The target is a DUF5655 domain-containing protein from Spirochaetia: MDIQTFFASFPESYKIYLVVNEVIDALGPSVVQITTSQIRYTASHHFAYLWIPGRYQKGRVAPLVLSIPLPYVDATVEWKEVVEVSPKVFMHHKELWTSSDLDHRLVHILRSSYAQ

The starting binder is an antibody Fv: VH: QVQLQQSDAELVKPGASVKISCKASGYSFTVFLMHWAKQKPEQGLEWIGYIFPYNGNTKYNEKFKGKATLTADKSSSTAYMQLNSLTSEDSAVYFCKRLFSKHWGQGTTLTVSS VL: DIQMTQSPASLSVSVGETVTITCRASENIKNKLAWYQQKQGKSPQLLVYAASVLADGVPSRFSGSGSGTQYSLKINSLQSEDFGSYYCQHYYRTPFTFGGGTRLEIK

Folding the sequences together gives this model.
Amino acid sequence: MDIQTFFASFPESYKIYLVVNEVIDALGPSVVQITTSQIRYTASHHFAYLWIPGRYQKGRVAPLVLSIPLPYVDATVEWKEVVEVSPKVFMHHKELWTSSDLDHRLVHILRSSYAQ
Amino acid sequence: QVQLQQSDAELVKPGASVKISCKASGYSFTVFLMHWAKQKPEQGLEWIGYIFPYNGNTKYNEKFKGKATLTADKSSSTAYMQLNSLTSEDSAVYFCKRLFSKHWGQGTTLTVSS
Amino acid sequence: DIQMTQSPASLSVSVGETVTITCRASENIKNKLAWYQQKQGKSPQLLVYAASVLADGVPSRFSGSGSGTQYSLKINSLQSEDFGSYYCQHYYRTPFTFGGGTRLEIK
Repeated sequence: MDIQTFFASFPESYKIYLVVNEVIDALGPSVVQITTSQIRYTASHHFAYLWIPGRYQKGRVAPLVLSIPLPYVDATVEWKEVVEVSPKVFMHHKELWTSSDLDHRLVHILRSSYAQ
Repeated sequence: QVQLQQSDAELVKPGASVKISCKASGYSFTVFLMHWAKQKPEQGLEWIGYIFPYNGNTKYNEKFKGKATLTADKSSSTAYMQLNSLTSEDSAVYFCKRLFSKHWGQGTTLTVSS
Repeated sequence: DIQMTQSPASLSVSVGETVTITCRASENIKNKLAWYQQKQGKSPQLLVYAASVLADGVPSRFSGSGSGTQYSLKINSLQSEDFGSYYCQHYYRTPFTFGGGTRLEIK
């Protein structure tokens, strides 16, 4: 699946994705894999995921969610949800309503996951 | 509202250096790349490079390596471009920009003359 | 480096006409292409990014299209405020080169 197909019905999500993708590219090299449900970024491990809540839910939902696995629970960002998905792996979900939701603290957490 | 305010026009002699500033407001300065471009009428637009203010990482067009140095000051939300060993070929308008932002900086005219 | 070949270099047209400007990339740029408008004496402004997405506030008479190596900017029903210069730029991999530009003059 390609990027255009993934965002075909979600133009507002695509606008935010373009900004997030630029920032992730600036962190360093990574491999991008796209399925029907998500975009996954991989370096030394899978360090970031993007997905579209509106594909699964009706009503007012965030255009895009950034999900970041960490070996600890971060308390510096206001997360929508943090889920322990396996021992010592905590998935942190951040709603992105606009590209402005990608702030300094969130980028720091992205960098931390990238560096694991 | 996103704004990029550049420093005033400069008139300088050959061999000098100049430092052009680009002050950002209305967004989180550190999390977005700041790009720079050069414009001469007969040569159009040229991409100089970018800086990622979060960590100071830069990428340069090879043409401008050694000529331009990009820096950022997080505390003042200001990006800088220093141009060294100036010649008449460096006379141009220089812009700062964010890649997906509608408006660029207003431009800084550099005139290098003896 | 990825070269961007933009055509035409200049164009004289009347208000109400439809204009198409093209950019050809020397390799596939995966729709990572922007179009800018620059009015005389001013800084460039973003019209289109991701090949086809209109920037906020851009009139619907502007549209971007294309894929791979071939991209176009179309202006339907040209207005007097549309004259100026137009540039494409890819952002697929550094350096993010611009096309040579198109000067659009209103007749």

The site is mostly helical, comprising the target's Tyr14 to Ala26 stretch and a patch around His104, Val107 and Arg111. Binder residues carry H: for heavy chain or L: for light chain, numbered sequentially along each; target residues have no prefix. All structures and outcomes here are a model's predictions, plausible but untested by experiment.

## Step 1

H:Thr30 hydrogen-bonds to His104, and H:Asn57 grazes Ala26. Are H:Thr30Asn and H:Asn57Ser good or bad for binding?

Bad, the model predicts. It finds no reliable pose, perhaps because the His104 bond is disturbed. The starting design remains the parent, the one we build on.

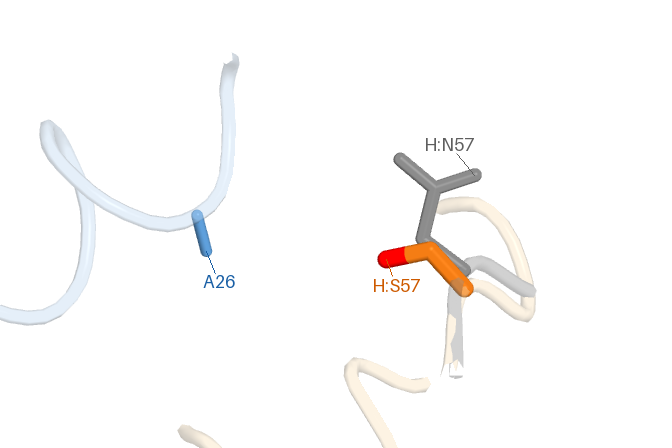
H:Asn57Ser beside Ala26, with the old side chain gray, the new one orange and the target blue. The close-ups each come from a single predicted structure, whose polar contacts are dashed; the description keeps to bonds found in a majority of the models.

## Step 2

H:Ser28 just reaches His104, while H:Phe52 rests on Ala26. If we make H:Ser28Asp and H:Phe52Tyr, do we lose affinity?

No, predicted affinity rises greatly, and both carry forward. H:Asp28 lies against His104, hydrogen-bonding to its backbone and side chain. H:Tyr52 keeps Ala26 and hydrogen-bonds to Arg111, as does the H:Thr30 backbone. These bonds probably outweigh some packing lost nearby, though neither substitution can take sole credit.

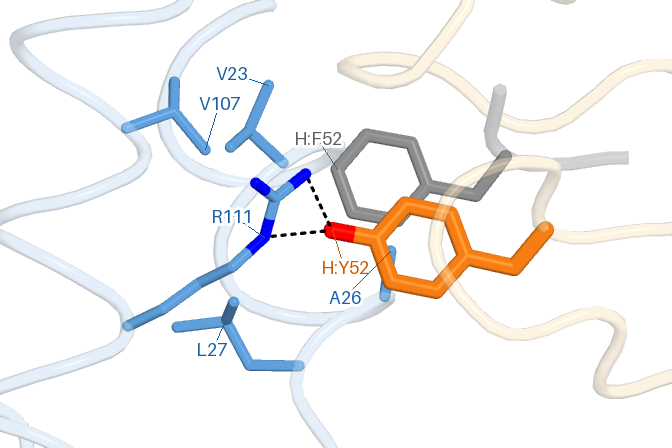
H:Phe52Tyr among Val23, Ala26, Leu27, Val107 and Arg111.

## Step 3

Neither H:Met34 nor H:Ser101 consistently touches the target. Can you say whether H:Met34Leu with H:Ser101Gln raises binding?

It does in the model, and this becomes the parent. The new residues make no steady contact either, so contacts leave the gain unexplained.

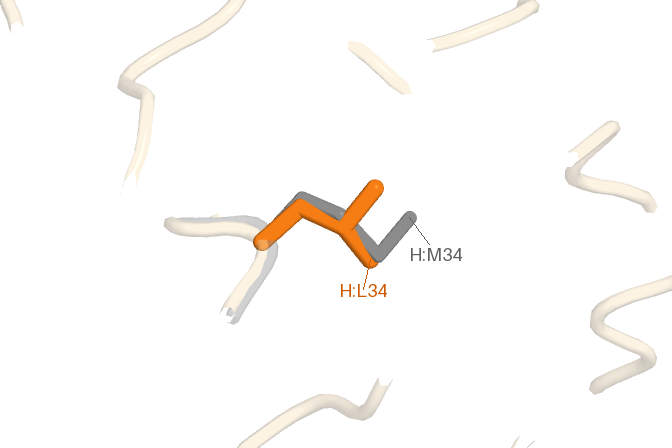
H:Met34Leu, with no target residue near enough to draw.

## Step 4

H:Phe100 lies against Leu18 and Glu22, and L:Asn31 brushes Gln4. What is your verdict on H:Phe100Leu with L:Asn31Ile: help, hindrance or neither?

A predicted help, and both stay. L:Ile31 now packs against Gln4, while H:Leu100 only skims Leu18 and Glu22. The isoleucine may supply better packing, or the smaller leucine may ease crowding.

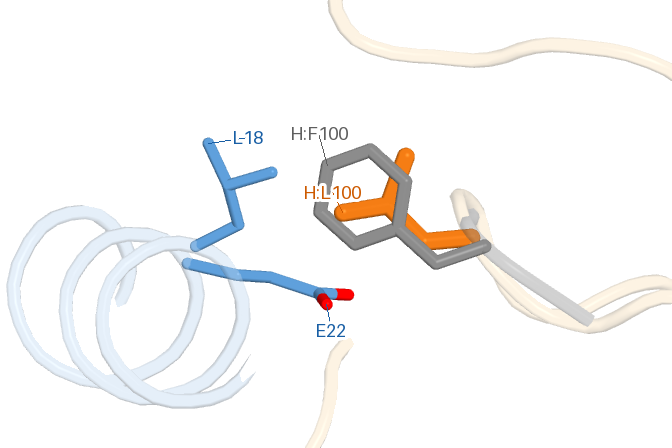
H:Phe100Leu beside Leu18 and Glu22.

## Step 5

H:Tyr54 leans on Arg111, and L:Val53 on Tyr14 and Lys15. Do H:Tyr54Glu and L:Val53Trp hurt or help?

They hurt predicted binding badly, and the parent stands. No dependable pose emerges. Tryptophan may be too bulky for valine's place, and glutamate may be a poor replacement for a ring against arginine.

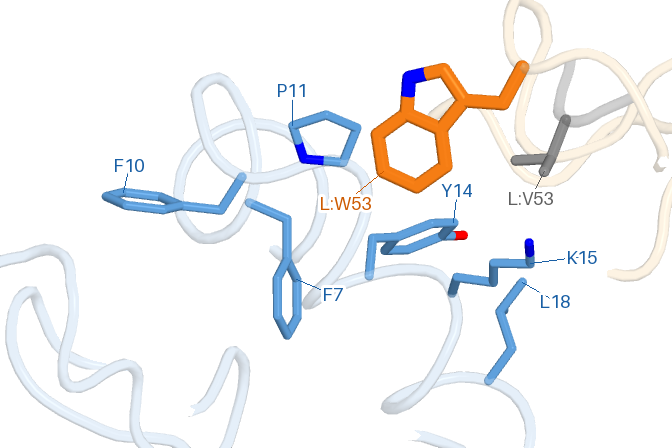
L:Val53Trp with nearby Tyr14, Lys15 and Leu18.

## Step 6

H:Leu33 contacts Ala26, and the framework residue L:Tyr49 covers Leu18. Is the variant with H:Leu33Phe and L:Tyr49Lys worse at binding than the parent?

Yes, far worse by prediction, so we discard it. The model cannot place it confidently. Phenylalanine might crowd Ala26, while lysine would bring a charge to hydrophobic Leu18.

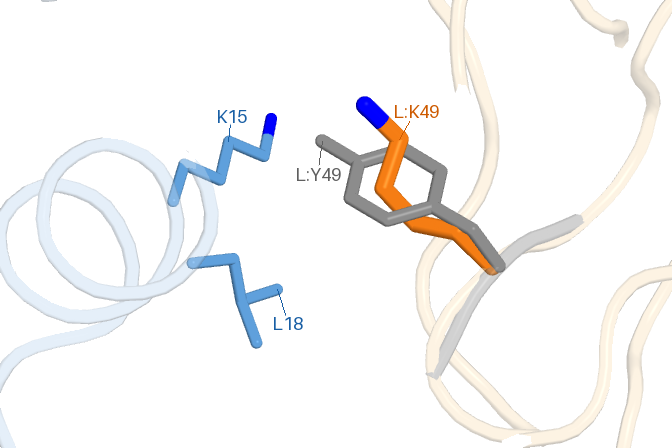
L:Tyr49Lys laid onto the parent's pose, beside Lys15 and Leu18.

## Step 7

In CDR-H2, H:Tyr52 touches Ala26 and hydrogen-bonds to Arg111, which H:Tyr54 also contacts. Good or bad for binding: H:Tyr52Asp with H:Tyr54Phe?

Very bad, as computed, and neither is kept. H:Asp52 forms a salt bridge with Arg111, and H:Phe54 meets Arg111 and Ala115. But the pose shifts, parting H:Asp28 from His104 and breaking the H:Thr30 backbone bond to Arg111. The new contacts apparently cannot repay those losses.

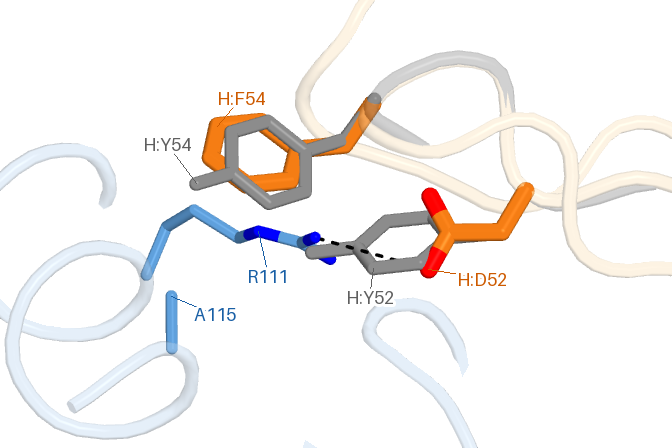
H:Tyr52Asp and H:Tyr54Phe near Arg111 and Ala115, with the parent laid onto the variant's pose.

## Step 8

H:Tyr54 sits against Arg111, and H:Leu99 in CDR-H3 scarcely reaches Glu22. If we make H:Tyr54Phe and H:Leu99Val, do we lose affinity?

Yes, predicted affinity falls steeply, and we keep the parent. Without a trustworthy pose, we cannot tell whether the missing hydroxyl, the shorter side chain or both are responsible.

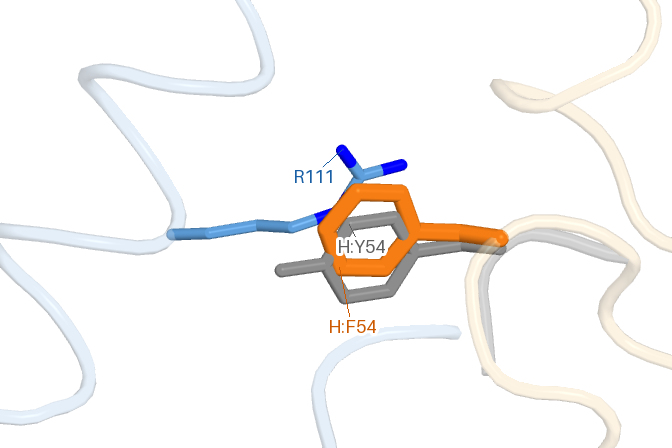
H:Tyr54Phe beside Arg111, overlaid on the parent's pose.

## Step 9

H:Asp28 hydrogen-bonds to the His104 backbone, and L:Lys32 forms a salt bridge with Asp25. Would you say H:Asp28Tyr with L:Lys32Leu raises binding?

It doesn't; it sharply lowers modelled binding and is dropped. The pose is uncertain, but leucine cannot form that salt bridge, and tyrosine may not fit beside His104.

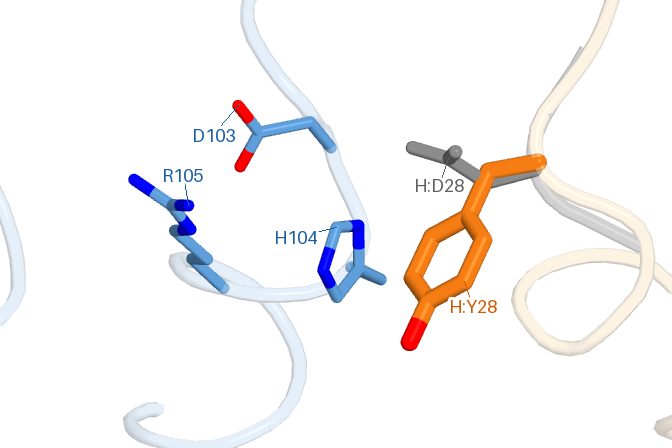
H:Asp28Tyr placed on the parent's pose, near Asp103, His104 and Arg105.

## Step 10

With H:Tyr54 against Arg111 and H:Leu99 grazing Glu22, how would you judge H:Tyr54Glu plus H:Leu99His: help, hindrance or neither?

A large hindrance in the model, so the parent stays. H:Glu54 gains a salt bridge to Arg111, and H:His99 hydrogen-bonds to Glu22. Yet Arg111 loses its bonds to H:Thr30 and H:Tyr52, suggesting that this arrangement is worth more than a new charge pair.

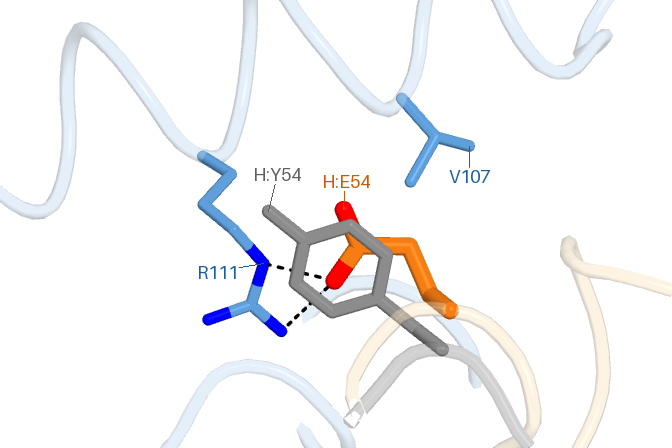
H:Tyr54Glu with Val107 and Arg111.

## Step 11

H:Tyr54 contacts Arg111, and L:Tyr49 contacts Leu18. Does combining H:Tyr54Arg with L:Tyr49Phe hurt or help?

It is predicted to hurt severely, and neither carries forward. No clear pose results. Repulsion between H:Arg54 and Arg111 is plausible, though the light chain's lost hydroxyl may also matter.

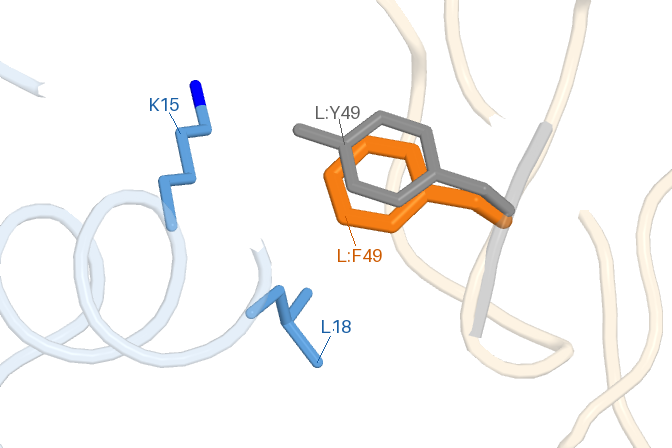
L:Tyr49Phe near Lys15 and Leu18, superimposed on the parent's pose.

## Step 12

In CDR-H1, H:Asp28 holds His104 and H:Leu33 meets Ala26. Is a variant with H:Asp28Asn and H:Leu33Ser worse at binding than the parent?

Yes, much worse as modelled, and it is set aside. It docks differently, with H:Asn28 brushing Ile3 and Tyr14 and H:Ser33 hydrogen-bonding to Asp25. Losing the nonpolar contact at Ala26, the charge near His104, or both may unseat the loop.

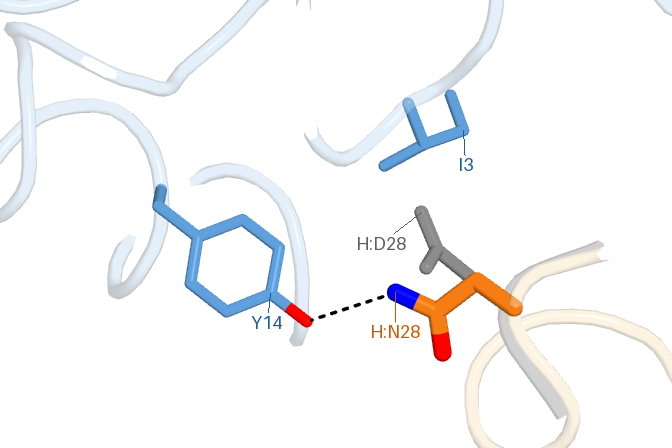
H:Asp28Asn near Ile3 and Tyr14, with the parent laid onto the variant's pose.

## Step 13

H:Asp28 bonds to His104, while H:Phe32 nestles among Val19, Glu22 and Val23. Are H:Asp28His and H:Phe32Pro good or bad for binding?

Very bad, by prediction, and the parent is unchanged. The model settles on no convincing pose. Proline removes the aromatic surface and may distort the loop, and histidine may not reproduce aspartate's bond.

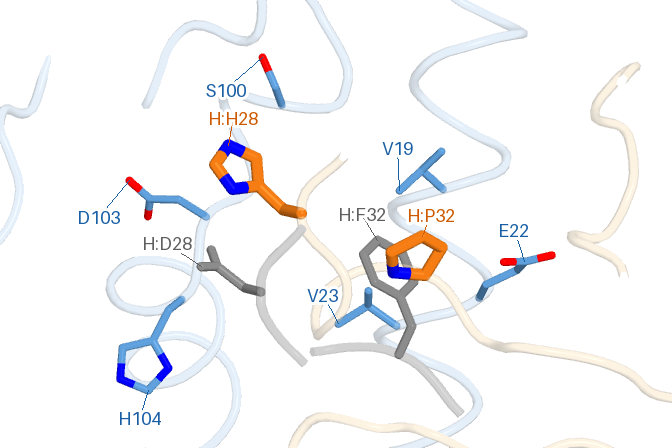
H:Phe32Pro and H:Asp28His with Val19, Glu22, Val23 and His104.

## Step 14

H:Phe32 again starts against Val19, Glu22 and Val23, and H:Tyr54 against Arg111. If we pair H:Phe32Pro with H:Tyr54Phe, do we lose affinity?

Yes, computed affinity drops heavily, so neither stays. The pose is again unresolved. Proline is a likely culprit, but both variants containing it carry a second substitution.

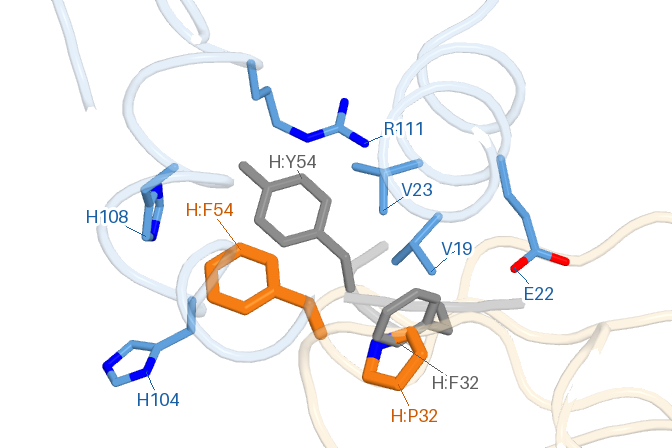
H:Phe32Pro and H:Tyr54Phe with Val19, Glu22, Val23, His108 and Arg111.

## Step 15

H:Asp28 bonds to the His104 backbone, and H:Val31 touches Val23, His104 and Val107. Can you say whether H:Asp28Ser with H:Val31Ile raises binding?

It doesn't; predicted binding is about flat, and the parent is retained. H:Ser28 only grazes His104, and H:Ile31 keeps His104 and Val107 but loses Val23. Since serine returns at little apparent cost, H:Tyr52 may account for much of step 2's gain, unless isoleucine compensates here.

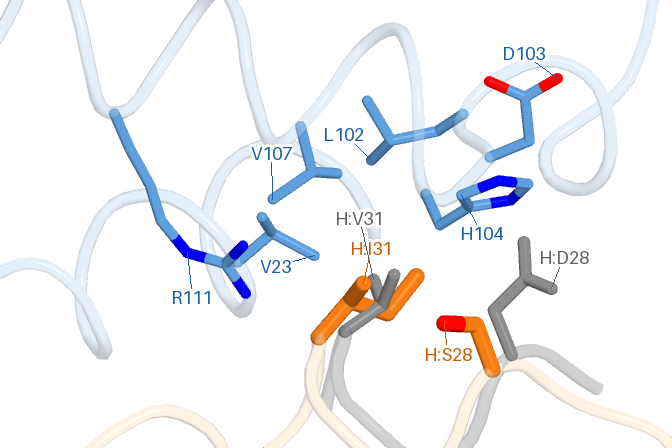
H:Val31Ile and H:Asp28Ser near Val23, His104 and Val107.

## Step 16

H:Tyr54 rests on Arg111 and L:Tyr49 on Leu18. What is your verdict on H:Tyr54Phe with L:Tyr49Phe: help, hindrance or neither?

A major predicted hindrance, and both tyrosines stay. Each phenylalanine keeps the same packing partner. At least one hydroxyl seems to matter, though the contacts do not show why.

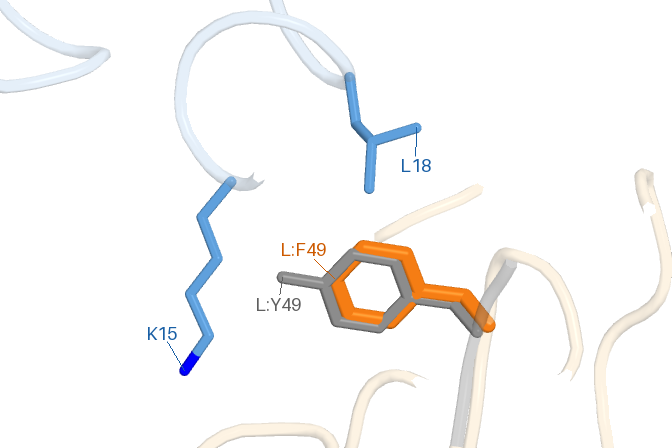
L:Tyr49Phe beside Lys15 and Leu18.

## What the target wants

The best design comes from step 4 and is predicted to bind far better than the start. It carries H:Ser28Asp, H:Met34Leu, H:Phe52Tyr, H:Phe100Leu, H:Ser101Gln and L:Asn31Ile.

Its sequence is: VH: QVQLQQSDAELVKPGASVKISCKASGYDFTVFLLHWAKQKPEQGLEWIGYIYPYNGNTKYNEKFKGKATLTADKSSSTAYMQLNSLTSEDSAVYFCKRLLQKHWGQGTTLTVSS VL: DIQMTQSPASLSVSVGETVTITCRASENIKIKLAWYQQKQGKSPQLLVYAASVLADGVPSRFSGSGSGTQYSLKINSLQSEDFGSYYCQHYYRTPFTFGGGTRLEIK

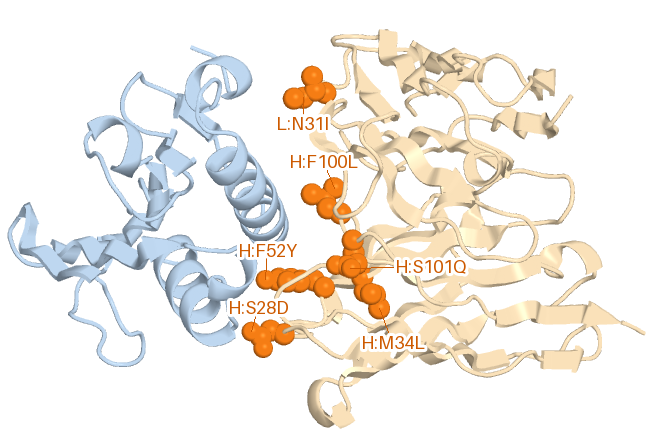
The final complex, with the target pale blue, the binder pale orange and the side chains that differ from the start as orange spheres.

The predictions favor surrounding Arg111 with hydrogen bonds from H:Tyr52 and the H:Thr30 backbone, plus the ring of H:Tyr54. Beside His104 they favor a small polar residue at H:28, either aspartate or, alongside H:Ile31, serine.

Along the helices they favor nonpolar packing: H:Val31 on Val23 and Val107, H:Phe32 on Val19 and Val23, H:Leu33 on Ala26, L:Tyr49 on Leu18, compact L:Ala50 and L:Val53 on Tyr14, and L:Ile31 on Gln4. L:Lys32 supplies a positive charge for Asp25.

They disfavor variants with charges at H:52, H:54 or L:49, proline at H:32, large rings at H:28, H:33 or L:53, or phenylalanine at H:54 or L:49. Because substitutions come in pairs, each warning is an inference. Above all, the predictions argue against trading the hydrogen bonds around Arg111 for a salt bridge.